# Changes to a nanobody modelled against bacterial YoeB

The target is a putative bacterial mRNA interferase, YoeB. The site lies on its N-terminal strand and the helices that follow, offering both backbone groups for hydrogen bonding and a patch of aromatic and aliphatic side chains.

Target sequence: MKIVFNERAWQEYMFWVSNDKMIVKKINELIKDIIKDPYSGIGKPEKLKYDKKDLYSRRINLEHRLVYHIENNNLIITSCKYHYNKE

Starting nanobody (VHH) sequence: EVQLVESGGGLVQAGDSLRLSCTASGRISSSDPMAWFRQAPGKEREFVSVIIQATDFTDYADSVRGRFSISADSAKNTVYLQMNSLKPEDTAVYYCAVQVYSKVIIIREDEFFQHWGQGTQVTVSS

Computed backbone of the complex, before any changes:
Amino acid sequence: MKIVFNERAWQEYMFWVSNDKMIVKKINELIKDIIKDPYSGIGKPEKLKYDKKDLYSRRINLEHRLVYHIENNNLIITSCKYHYNKE
Amino acid sequence: EVQLVESGGGLVQAGDSLRLSCTASGRISSSDPMAWFRQAPGKEREFVSVIIQATDFTDYADSVRGRFSISADSAKNTVYLQMNSLKPEDTAVYYCAVQVYSKVIIIREDEFFQHWGQGTQVTVSS
């Protein structure tokens, strides 16, 4: 399984390096768990209701989520800051 | 002008250990993924391991997981591959590579790494 960070996810990942390394460690833990099983595991996996993609989230903490989808056996990480379902 | 120099290859016996080094020069950030790939004669180049120093993220190909360990010394601009419990099927030329500047980060695919070392030969006899 390939691991892909889009531009937003990469920028947010690097933001956490400078701002809270415990969040970085949690993100790394979640990524390794997703590779093992994309749809179940730690961080309360949840399918997000968006029309065109089967997006999933894992809980980083109360405020922040790791958002991803699986496409052609690739893990595509789309964000790792803030909480979805605004509007 | 990014240059990578691998060292530490050699001829060893099955069950032995070996440590490869990759020293980088030029403009490289701790956020740039650095990886090891290998190519056995007559085979395609394959992913071995990757490290992102800034985040402490490491990953491994399934064929080496639990036997190989990747690490870095940022003061020396050097990445290491500790190879334990070596097998004849580990015989290959090992390449170090770095992914500098990309809008999309893909950390297991050789085509997304822009700079490569010349390689170091590892030969494991039975």
């Amino acid at each position: 399984m390939k691991i892909v960070f889009n531009e937003r996810a990469w920028q947010e990942y690097m933001f956490w390096v400078s701002n809270d390394k415990m969040i970085v460690k949690k993100i790394n833990e979640l990524i390794k768990d997703i590779i093992k099983d994309p749809y179940s595991g730690i961080g309360k996996p949840e399918k997000l209701k968006y029309d065109k993609k089967d997006l999933y989230s894992r809980r980083i903490n109360l405020e922040h989520r790791l958002v991803y989808h699986i496409e052609n056996n690739n893990l595509i990480i789309t964000s790792c800051k803030y909480h979805y379902n605004k509007e | 002008e990014v240059q990578l120099v691998e060292s530490g290859g050699g001829l060893v016996q099955a069950g032995d250990s070996l440590r490869l080094s990759c020293t980088a020069s030029g403009r490289i950030s701790s956020s740039d993924p650095m990886a090891w790939f290998r190519q056995a004669p007559g085979k395609e180049r394959e992913f071995v391991s990757v490290i992102i120093q800034a985040t402490d993220f490491t990953d491994y190909a399934d064929s080496v997981r639990g036997r190989f360990s990747i690490s870095a010394d940022s003061a020396k601009n050097t990445v290491y591959l500790q190879m334990n419990s070596l097998k004849p099927e580990d015989t290959a030329v090992y390449y170090c590579a770095v992914q500098v500047y990309s809008k999309v980060i893909i950390i297991r695919e050789d085509e997304f790494f822009q700079h490569w070392g010349q390689g170091t030969q590892v030969t494991v006899s039975s």

All structures are computed, and every outcome is a prediction drawn from the modelled interface rather than a measurement. Residues are numbered sequentially along each chain, without an antibody numbering scheme, and belong to the binder unless marked as the target's.

In the starting design, CDR3 runs alongside the target strand, with backbone hydrogen bonds from Ile105 to target Phe5 and from Ile107 to target Ile3. CDR2 covers the helical surface through Ile52, Ala54, Thr55 and Phe57, while Ser31 of CDR1 rests against target Met14.

## Design 1: Phe57→Val/Val104→His

Phe57→Val/Val104→His scores far below the starting design, which remains the working design. Phe57 originally lies against target Asn28, Ile31 and Lys32, whereas Val104 only grazes target Val4 and Phe5. The variant cannot be placed reliably on the target. Losing the broad aromatic surface at position 57 is a plausible cause, although the histidine may also contribute.

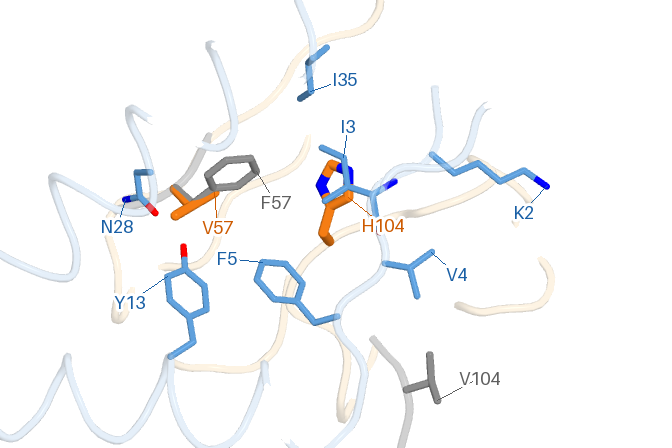
Phe57→Val/Val104→His is laid onto the earlier pose near target Val4, Phe5 and Asn28, with old side chains gray, new ones orange and target residues blue. In every panel, a dashed line is a polar contact in that particular model; the discussion ignores those that don't recur across predictions.

## Design 2: Thr58→Ile/Ile105→Val

Thr58→Ile/Ile105→Val leaves computed binding about level, and the pair is not kept. Position 58 makes only marginal contact with target Lys32 as either residue. Valine at 105 is one carbon smaller than isoleucine but preserves the backbone bond to target Phe5 and the packing against target Phe5 and Trp10. Farther along CDR3, Arg108 gains contact with target Ile3.

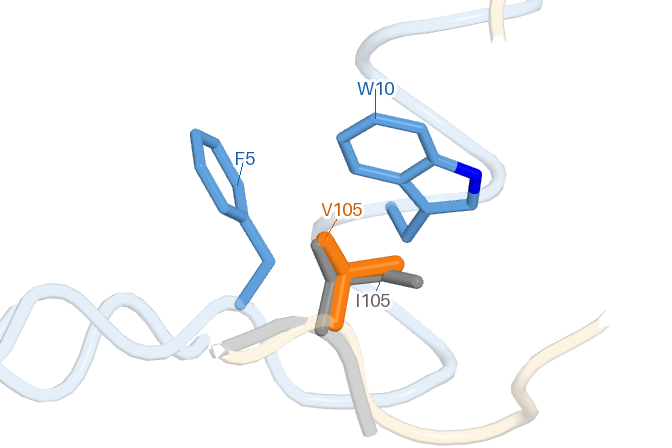
Ile105→Val is shown with target Phe5 and Trp10.

## Design 3: Ser31→Asp/Thr55→Gly

Ser31→Asp/Thr55→Gly is predicted to be severely damaging and is discarded. In the working design, Thr55 hydrogen-bonds to target Tyr13, nestles among target Tyr13, Val17 and Val24, and bonds through its backbone to target Asn28. The variant has no dependable pose. Glycine may loosen this part of CDR2, and aspartate would bring a charge beside the nonpolar target Met14, but the two effects cannot be separated.

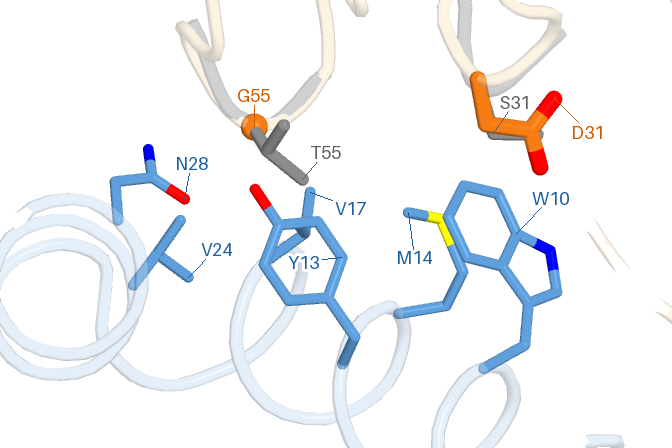
Ser31→Asp/Thr55→Gly is shown with target Tyr13, Met14, Val17, Val24 and Asn28.

## Design 4: Ile105→Val

Ile105→Val alone scores above the starting design and becomes the working design. Valine again holds the backbone bond to target Phe5 and sits against target Phe5 and Trp10. Nearby, Val104 now meets target Asn6, and Arg108 meets target Ile3. The smaller β-branched side chain may let the paired strands settle together more easily. Comparison with design 2 suggests that Thr58→Ile cancels this benefit.

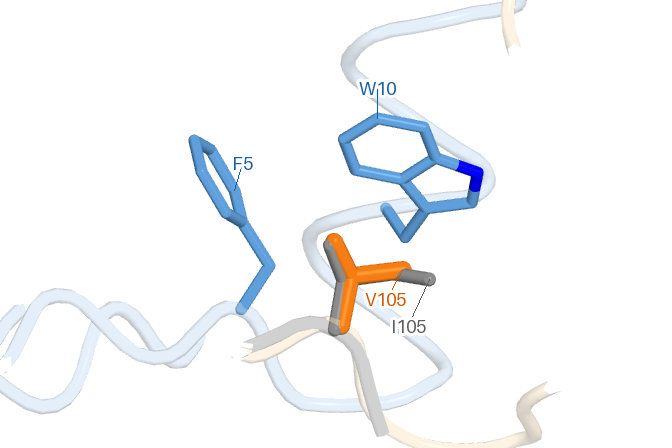
Ile105→Val appears beside target Phe5 and Trp10.

## Design 5: Thr58→Ile/Lys103→Arg/Ile106→Val/Glu109→Asp

Thr58→Ile/Lys103→Arg/Ile106→Val/Glu109→Asp scores on a par with the working design and is not adopted. Arg103 adds a salt bridge and a backbone bond to target Glu7, and Asp109 adds a salt bridge to target Lys2. Val106 keeps the contact with target Val4, and Ile58 stays peripheral. Losses elsewhere may offset the gains, since Val104 leaves target Asn6 and Arg108 releases target Met1 and Ile3.

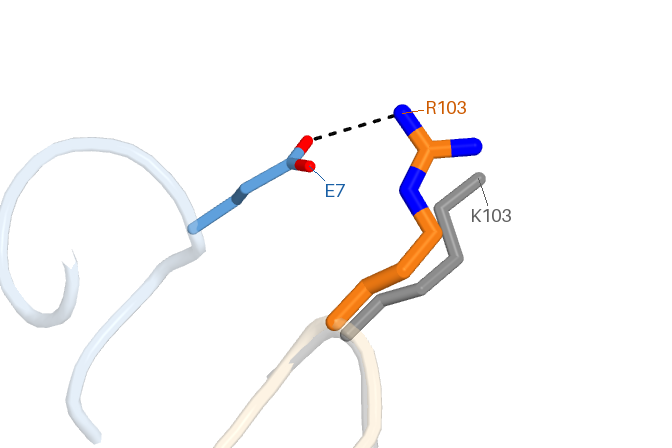
Lys103→Arg is shown with target Glu7.

## Design 6: Ser31→Asp/Asp59→Asn

With Ser31→Asp/Asp59→Asn, computed binding goes down, so the working design stands. Aspartate at 31 touches target Met14 as serine does, and position 59 still only skims target Ile3 and Ile35. Val104 loses its contact with target Asn6. A carboxylate is costly to desolvate against methionine, which would fit design 3 as well, although Ser31→Asp has a companion change in both cases.

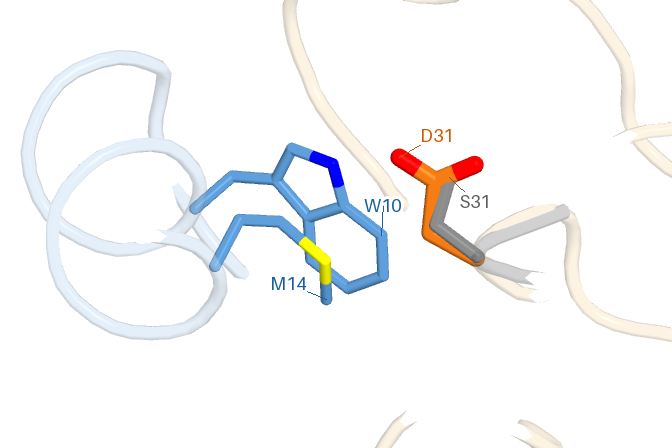
Ser31→Asp is shown with target Trp10 and Met14.

## Design 7: Thr58→Tyr/Val105→Pro

Thr58→Tyr/Val105→Pro scores far below the working design and is dropped. No reliable complex emerges, so any explanation rests on the earlier contacts. Val105 pairs its backbone with target Phe5, and proline, which lacks an amide hydrogen and fits poorly within a strand, probably disrupts that pairing. The bulky tyrosine near target Lys32 may carry a cost of its own.

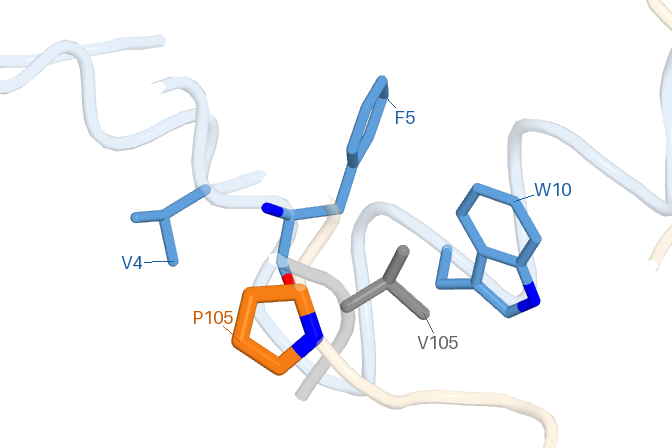
Val105→Pro is laid onto the earlier pose beside target Val4, Phe5 and Trp10.

## Design 8: Thr55→Tyr/Asp56→Leu/Val104→Met/Val105→Tyr

Computed binding falls steeply with Thr55→Tyr/Asp56→Leu/Val104→Met/Val105→Tyr, and none of these changes is retained. Beforehand, Thr55 fits against target Tyr13, Val17 and Val24, Asp56 brushes target Asn28, and the two valines cover target Phe5, Asn6 and Trp10. The variant's position is uncertain. Enlarging side chains in both contacting loops may crowd the interface, but no single change can be blamed.

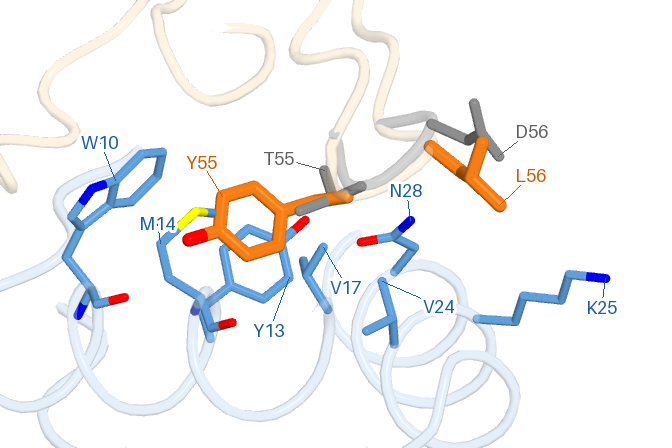
Thr55→Tyr/Asp56→Leu is laid onto the earlier pose near target Tyr13, Val17, Val24 and Asn28.

## Design 9: Thr55→Ala

Thr55→Ala is predicted to be tolerated, with no clear gain, and the working design keeps threonine. Alanine gives up the hydrogen bond to target Tyr13 and the contacts with target Val17 and Val24. It still touches that tyrosine and retains the backbone bond to target Asn28. The threonine hydroxyl therefore seems to offer little net benefit, perhaps because its bond merely replaces one to water.

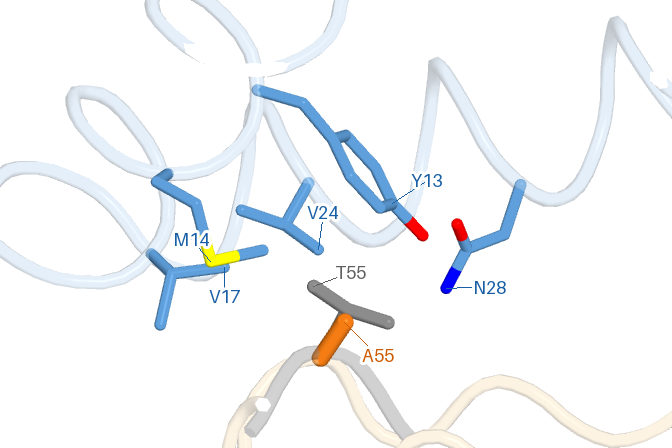
Thr55→Ala is shown with target Tyr13, Val17, Val24 and Asn28.

## Design 10: Ile106→Val/Glu109→Asp

Ile106→Val/Glu109→Asp is predicted to be advantageous, and both changes join Val105 in the working design. Val106 maintains the contact with target Val4. Asp109 forms a salt bridge with target Lys2, which Glu109 makes in the starting design but lacks in design 4. The shorter acid may hold this charge pair more steadily, though the valine could equally contribute. The gain comes despite lost contacts between Val104 and target Asn6 and between Arg108 and target Ile3.

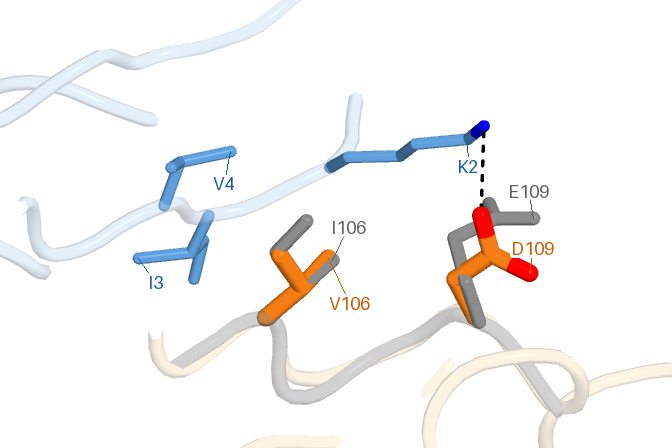
Ile106→Val/Glu109→Asp is shown with target Lys2, Ile3 and Val4.

## Design 11: Asp59→Gly/Tyr101→Arg/Lys103→Leu/Asp109→Gly

Asp59→Gly/Tyr101→Arg/Lys103→Leu/Asp109→Gly is a poorer predicted binder and is set aside. Gly109 cannot form the salt bridge to target Lys2, and Leu103 keeps only the backbone bond to target Glu7. Neither Gly59 nor Arg101 engages the target consistently. Phe57, Val106 and Ile107 gain contacts with target Ile3, Lys2 and Phe5, respectively, but the loss of complementary charges at both ends of the paired strand may outweigh them.

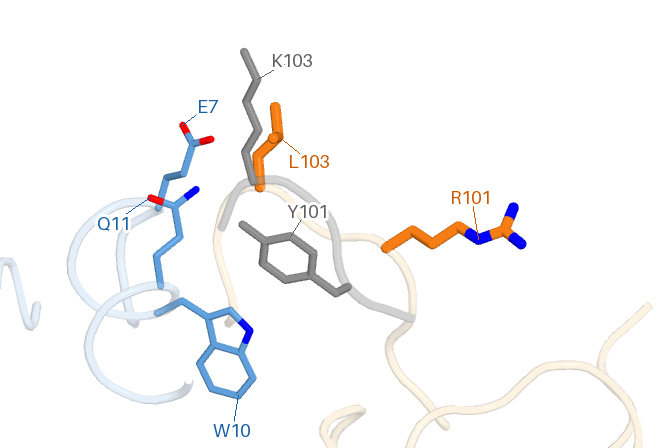
Tyr101→Arg/Lys103→Leu is shown with target Glu7, Trp10 and Gln11.

## Design 12: Tyr101→Trp/Ile107→Phe

Tyr101→Trp/Ile107→Phe scores below the working design and is not carried forward. Trp101 reaches target Trp10, whereas tyrosine has no stable partner. Phe107 keeps the backbone bond and packing with target Ile3 and extends to target Phe5 and Trp10. Val106 also picks up target Lys2, while Lys103 stops packing against target Glu7. These mostly added contacts do not explain the decline.

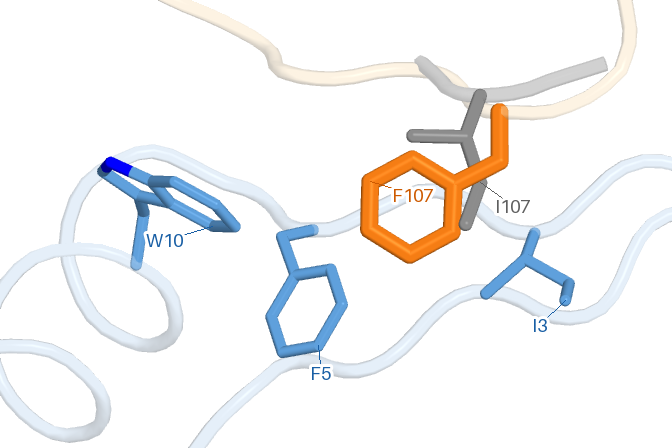
Ile107→Phe is shown with target Ile3, Phe5 and Trp10.

## Design 13: Thr55→Ala

Thr55→Ala, now made alongside Val106 and Asp109, leaves computed binding essentially unchanged and is not adopted. As before, alanine retains packing with target Tyr13 and the backbone bond to target Asn28 while shedding threonine's other contacts. Ala54 gains a backbone hydrogen bond to target Lys21, whereas Phe57 and Ile107 lose packing with target Lys32 and Ile3, respectively. A methyl side chain again appears sufficient here.

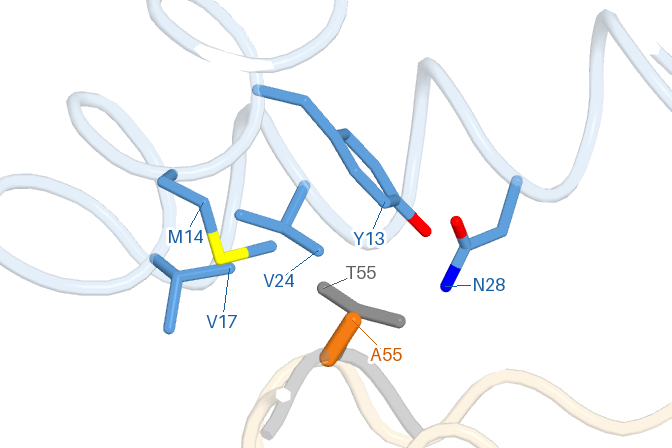
Thr55→Ala appears among target Tyr13, Met14, Val17, Val24 and Asn28.

## Design 14: Asp32→Tyr/Thr55→Ala/Val100→Arg/Tyr101→Pro

Computed binding goes up with Asp32→Tyr/Thr55→Ala/Val100→Arg/Tyr101→Pro, and the whole set enters the working design. Pro101 makes a new contact with target Trp10, while positions 32 and 100 have no persistent target contact before or after. Ala55 behaves as it does alone, and Phe57 loses contact with target Lys32.

Because Thr55→Ala is neutral by itself, the gain probably involves the other changes. Proline could stiffen CDR3 while presenting its ring to the tryptophan, but its contribution is not isolated. Design 12 shows that reaching target Trp10 from this position does not guarantee a gain.

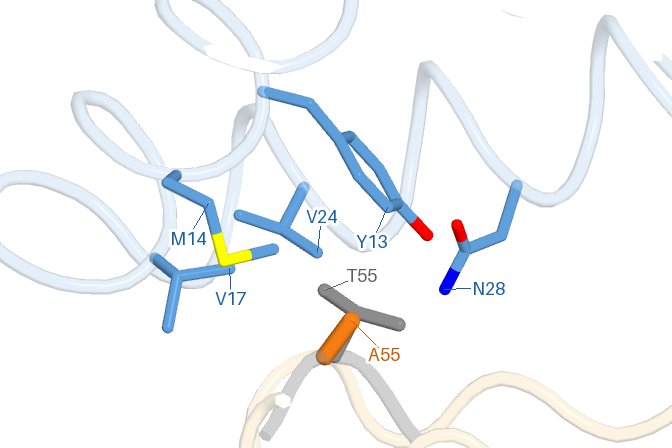
Thr55→Ala is drawn with target Tyr13, Val17, Val24 and Asn28.

## Design 15: Asp56→Tyr/Phe57→Arg/Arg108→Tyr/Asp109→Trp

Asp56→Tyr/Phe57→Arg/Arg108→Tyr/Asp109→Trp is a much poorer predicted binder, leaving the working design in place. Before the changes, Asp56 and Phe57 both engage target Asn28, Arg108 contacts target Met1 and Ile3, and Asp109 pairs with target Lys2. The variant yields no trustworthy pose. Tryptophan cannot replace the salt bridge, and arginine puts a charge where an aromatic ring sits, so both loops may be compromised.

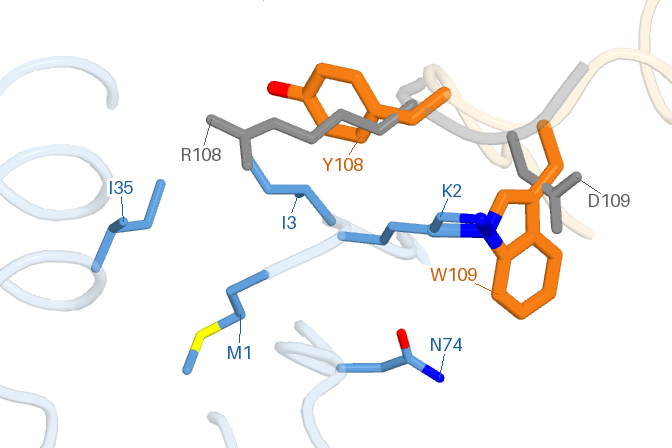
Arg108→Tyr/Asp109→Trp is shown with target Met1, Lys2 and Ile3.

## Design 16: Ser29→Pro/Lys103→Arg

Ser29→Pro/Lys103→Arg scores about even with the working design and is not kept. Position 29 in CDR1 has no lasting target contact as either residue. Arg103 preserves the backbone bond to target Glu7 and exchanges lysine's packing against that residue for a salt bridge. Since lysine already supplies a positive charge there, the bridge may add little.

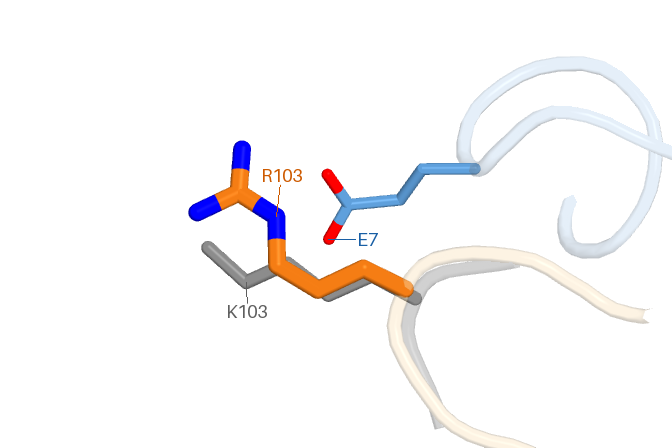
Lys103→Arg appears beside target Glu7.

## Design 17: Lys103→Arg

On its own, Lys103→Arg is predicted to be neutral, and lysine stays in the working design. Arginine reproduces both the backbone bond and the packing with target Glu7, this time without a salt bridge. The two basic residues appear interchangeable. This also points tentatively to Thr58→Ile as the reason design 5 misses the gain seen in design 10.

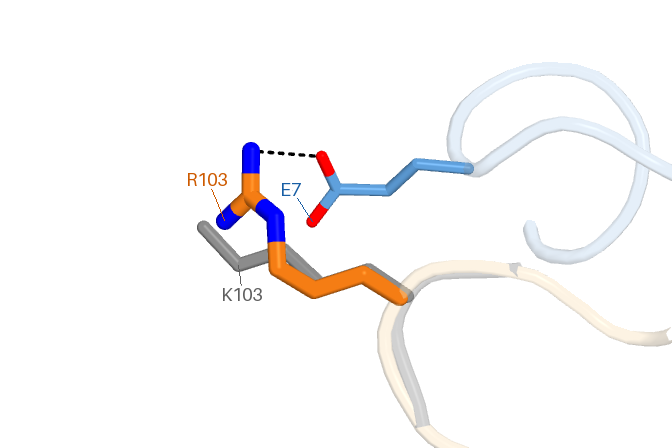
Lys103→Arg is drawn with target Glu7.

## Design 18: Gln53→Arg/Arg108→Gly

Gln53→Arg/Arg108→Gly is a better predicted binder and becomes the working design. Neither residue at 53 contacts the target consistently. Gly108 gives up arginine's hydrogen bond to the backbone of target Met1 and its packing with target Ile3, and merely grazes target Lys2. Phe57 gains packing with target Ile3 as Ile107 loses it. The contacts offer no clear explanation, although removing a long side chain might let the loops readjust.

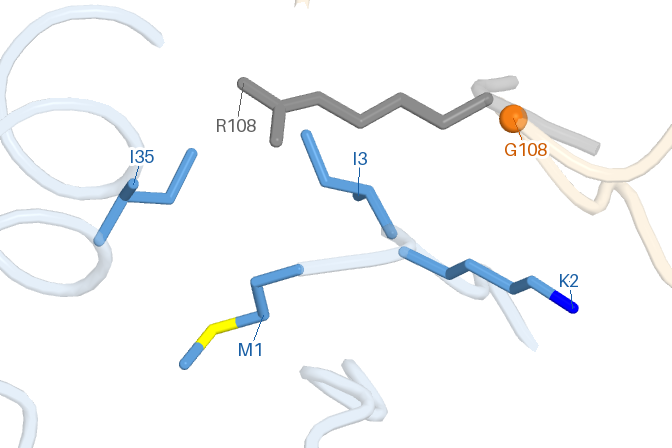
Arg108→Gly is shown with target Met1, Lys2, Ile3 and Ile35.

## Design 19: Lys103→Tyr/Val105→Tyr

Lys103→Tyr/Val105→Tyr is predicted to be damaging and is not retained. Tyr103 keeps the backbone bond and packing with target Glu7 but removes the positive charge. Tyr105 keeps its backbone bond to target Phe5 and both touches and hydrogen-bonds to target Trp10, yet no longer packs against the phenylalanine. Val106 and Ile107 gain contacts with target Lys2 and Phe5, respectively. Either the lost charge or a poorer fit of the large ring at 105 could account for the decline.

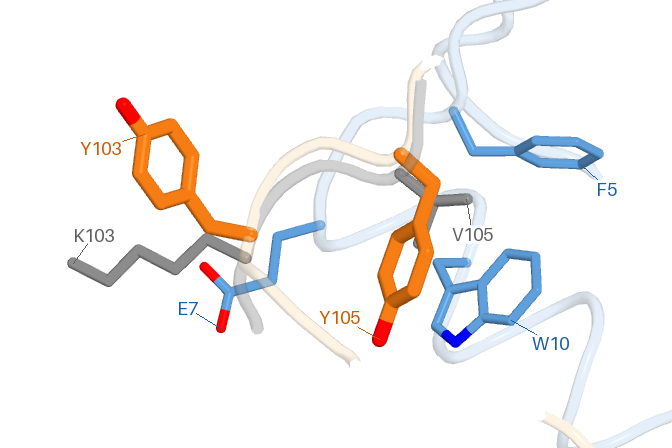
Lys103→Tyr/Val105→Tyr is shown with target Phe5, Glu7 and Trp10.

## The final design

Design 18 is the best overall, scoring far above the starting design with a confidently modelled interface. It carries Asp32→Tyr/Gln53→Arg/Thr55→Ala/Val100→Arg/Tyr101→Pro/Ile105→Val/Ile106→Val/Arg108→Gly/Glu109→Asp.

Final sequence: EVQLVESGGGLVQAGDSLRLSCTASGRISSSYPMAWFRQAPGKEREFVSVIIRAADFTDYADSVRGRFSISADSAKNTVYLQMNSLKPEDTAVYYCAVQRPSKVVVIGDDEFFQHWGQGTQVTVSS

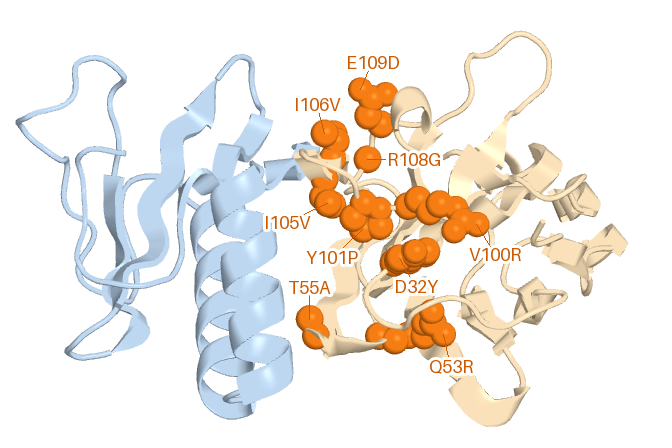
The final complex is shown with the target pale blue, the binder pale orange and the side chains that differ from the start as orange spheres.

## What this target wants from a binder

The predictions favor a CDR3 that pairs with the target's N-terminal segment, with backbone bonds from positions 103, 105 and 107 to target Glu7, Phe5 and Ile3. Compact β-branched side chains suit this stretch. Valine at 105 is the only change shown to help by itself, and the best design follows it with Val106 and Ile107. Complementary charges flank them, with lysine or arginine at 103 facing target Glu7 and aspartate at 109 facing target Lys2.

On the helical surface, the favored arrangement places Ile52 and Pro101 against target Trp10 and the aromatic Phe57 against target Ile3, Asn28 and Ile31. The backbones of positions 54 and 55 bond to target Lys21 and Asn28, and either alanine or threonine at 55 fits beside target Tyr13. Tyr32, Arg53, Arg100, Pro101, Val106, Gly108 and Asp109 are supported only as parts of combined changes.

The predictions disfavor designs that put proline or tyrosine at 105, glycine or tyrosine at 55, aspartate at 31, or tryptophan at 101 with phenylalanine at 107. The same holds for designs that replace Phe57 with valine or arginine or remove the charge at 103 or 109, and isoleucine at 58 appears to erase gains made elsewhere. These cautions all come from combined changes, so each is provisional. Overall, preserving the backbone pairing with modestly sized side chains is predicted to serve better than adding bulk to reach more of the target.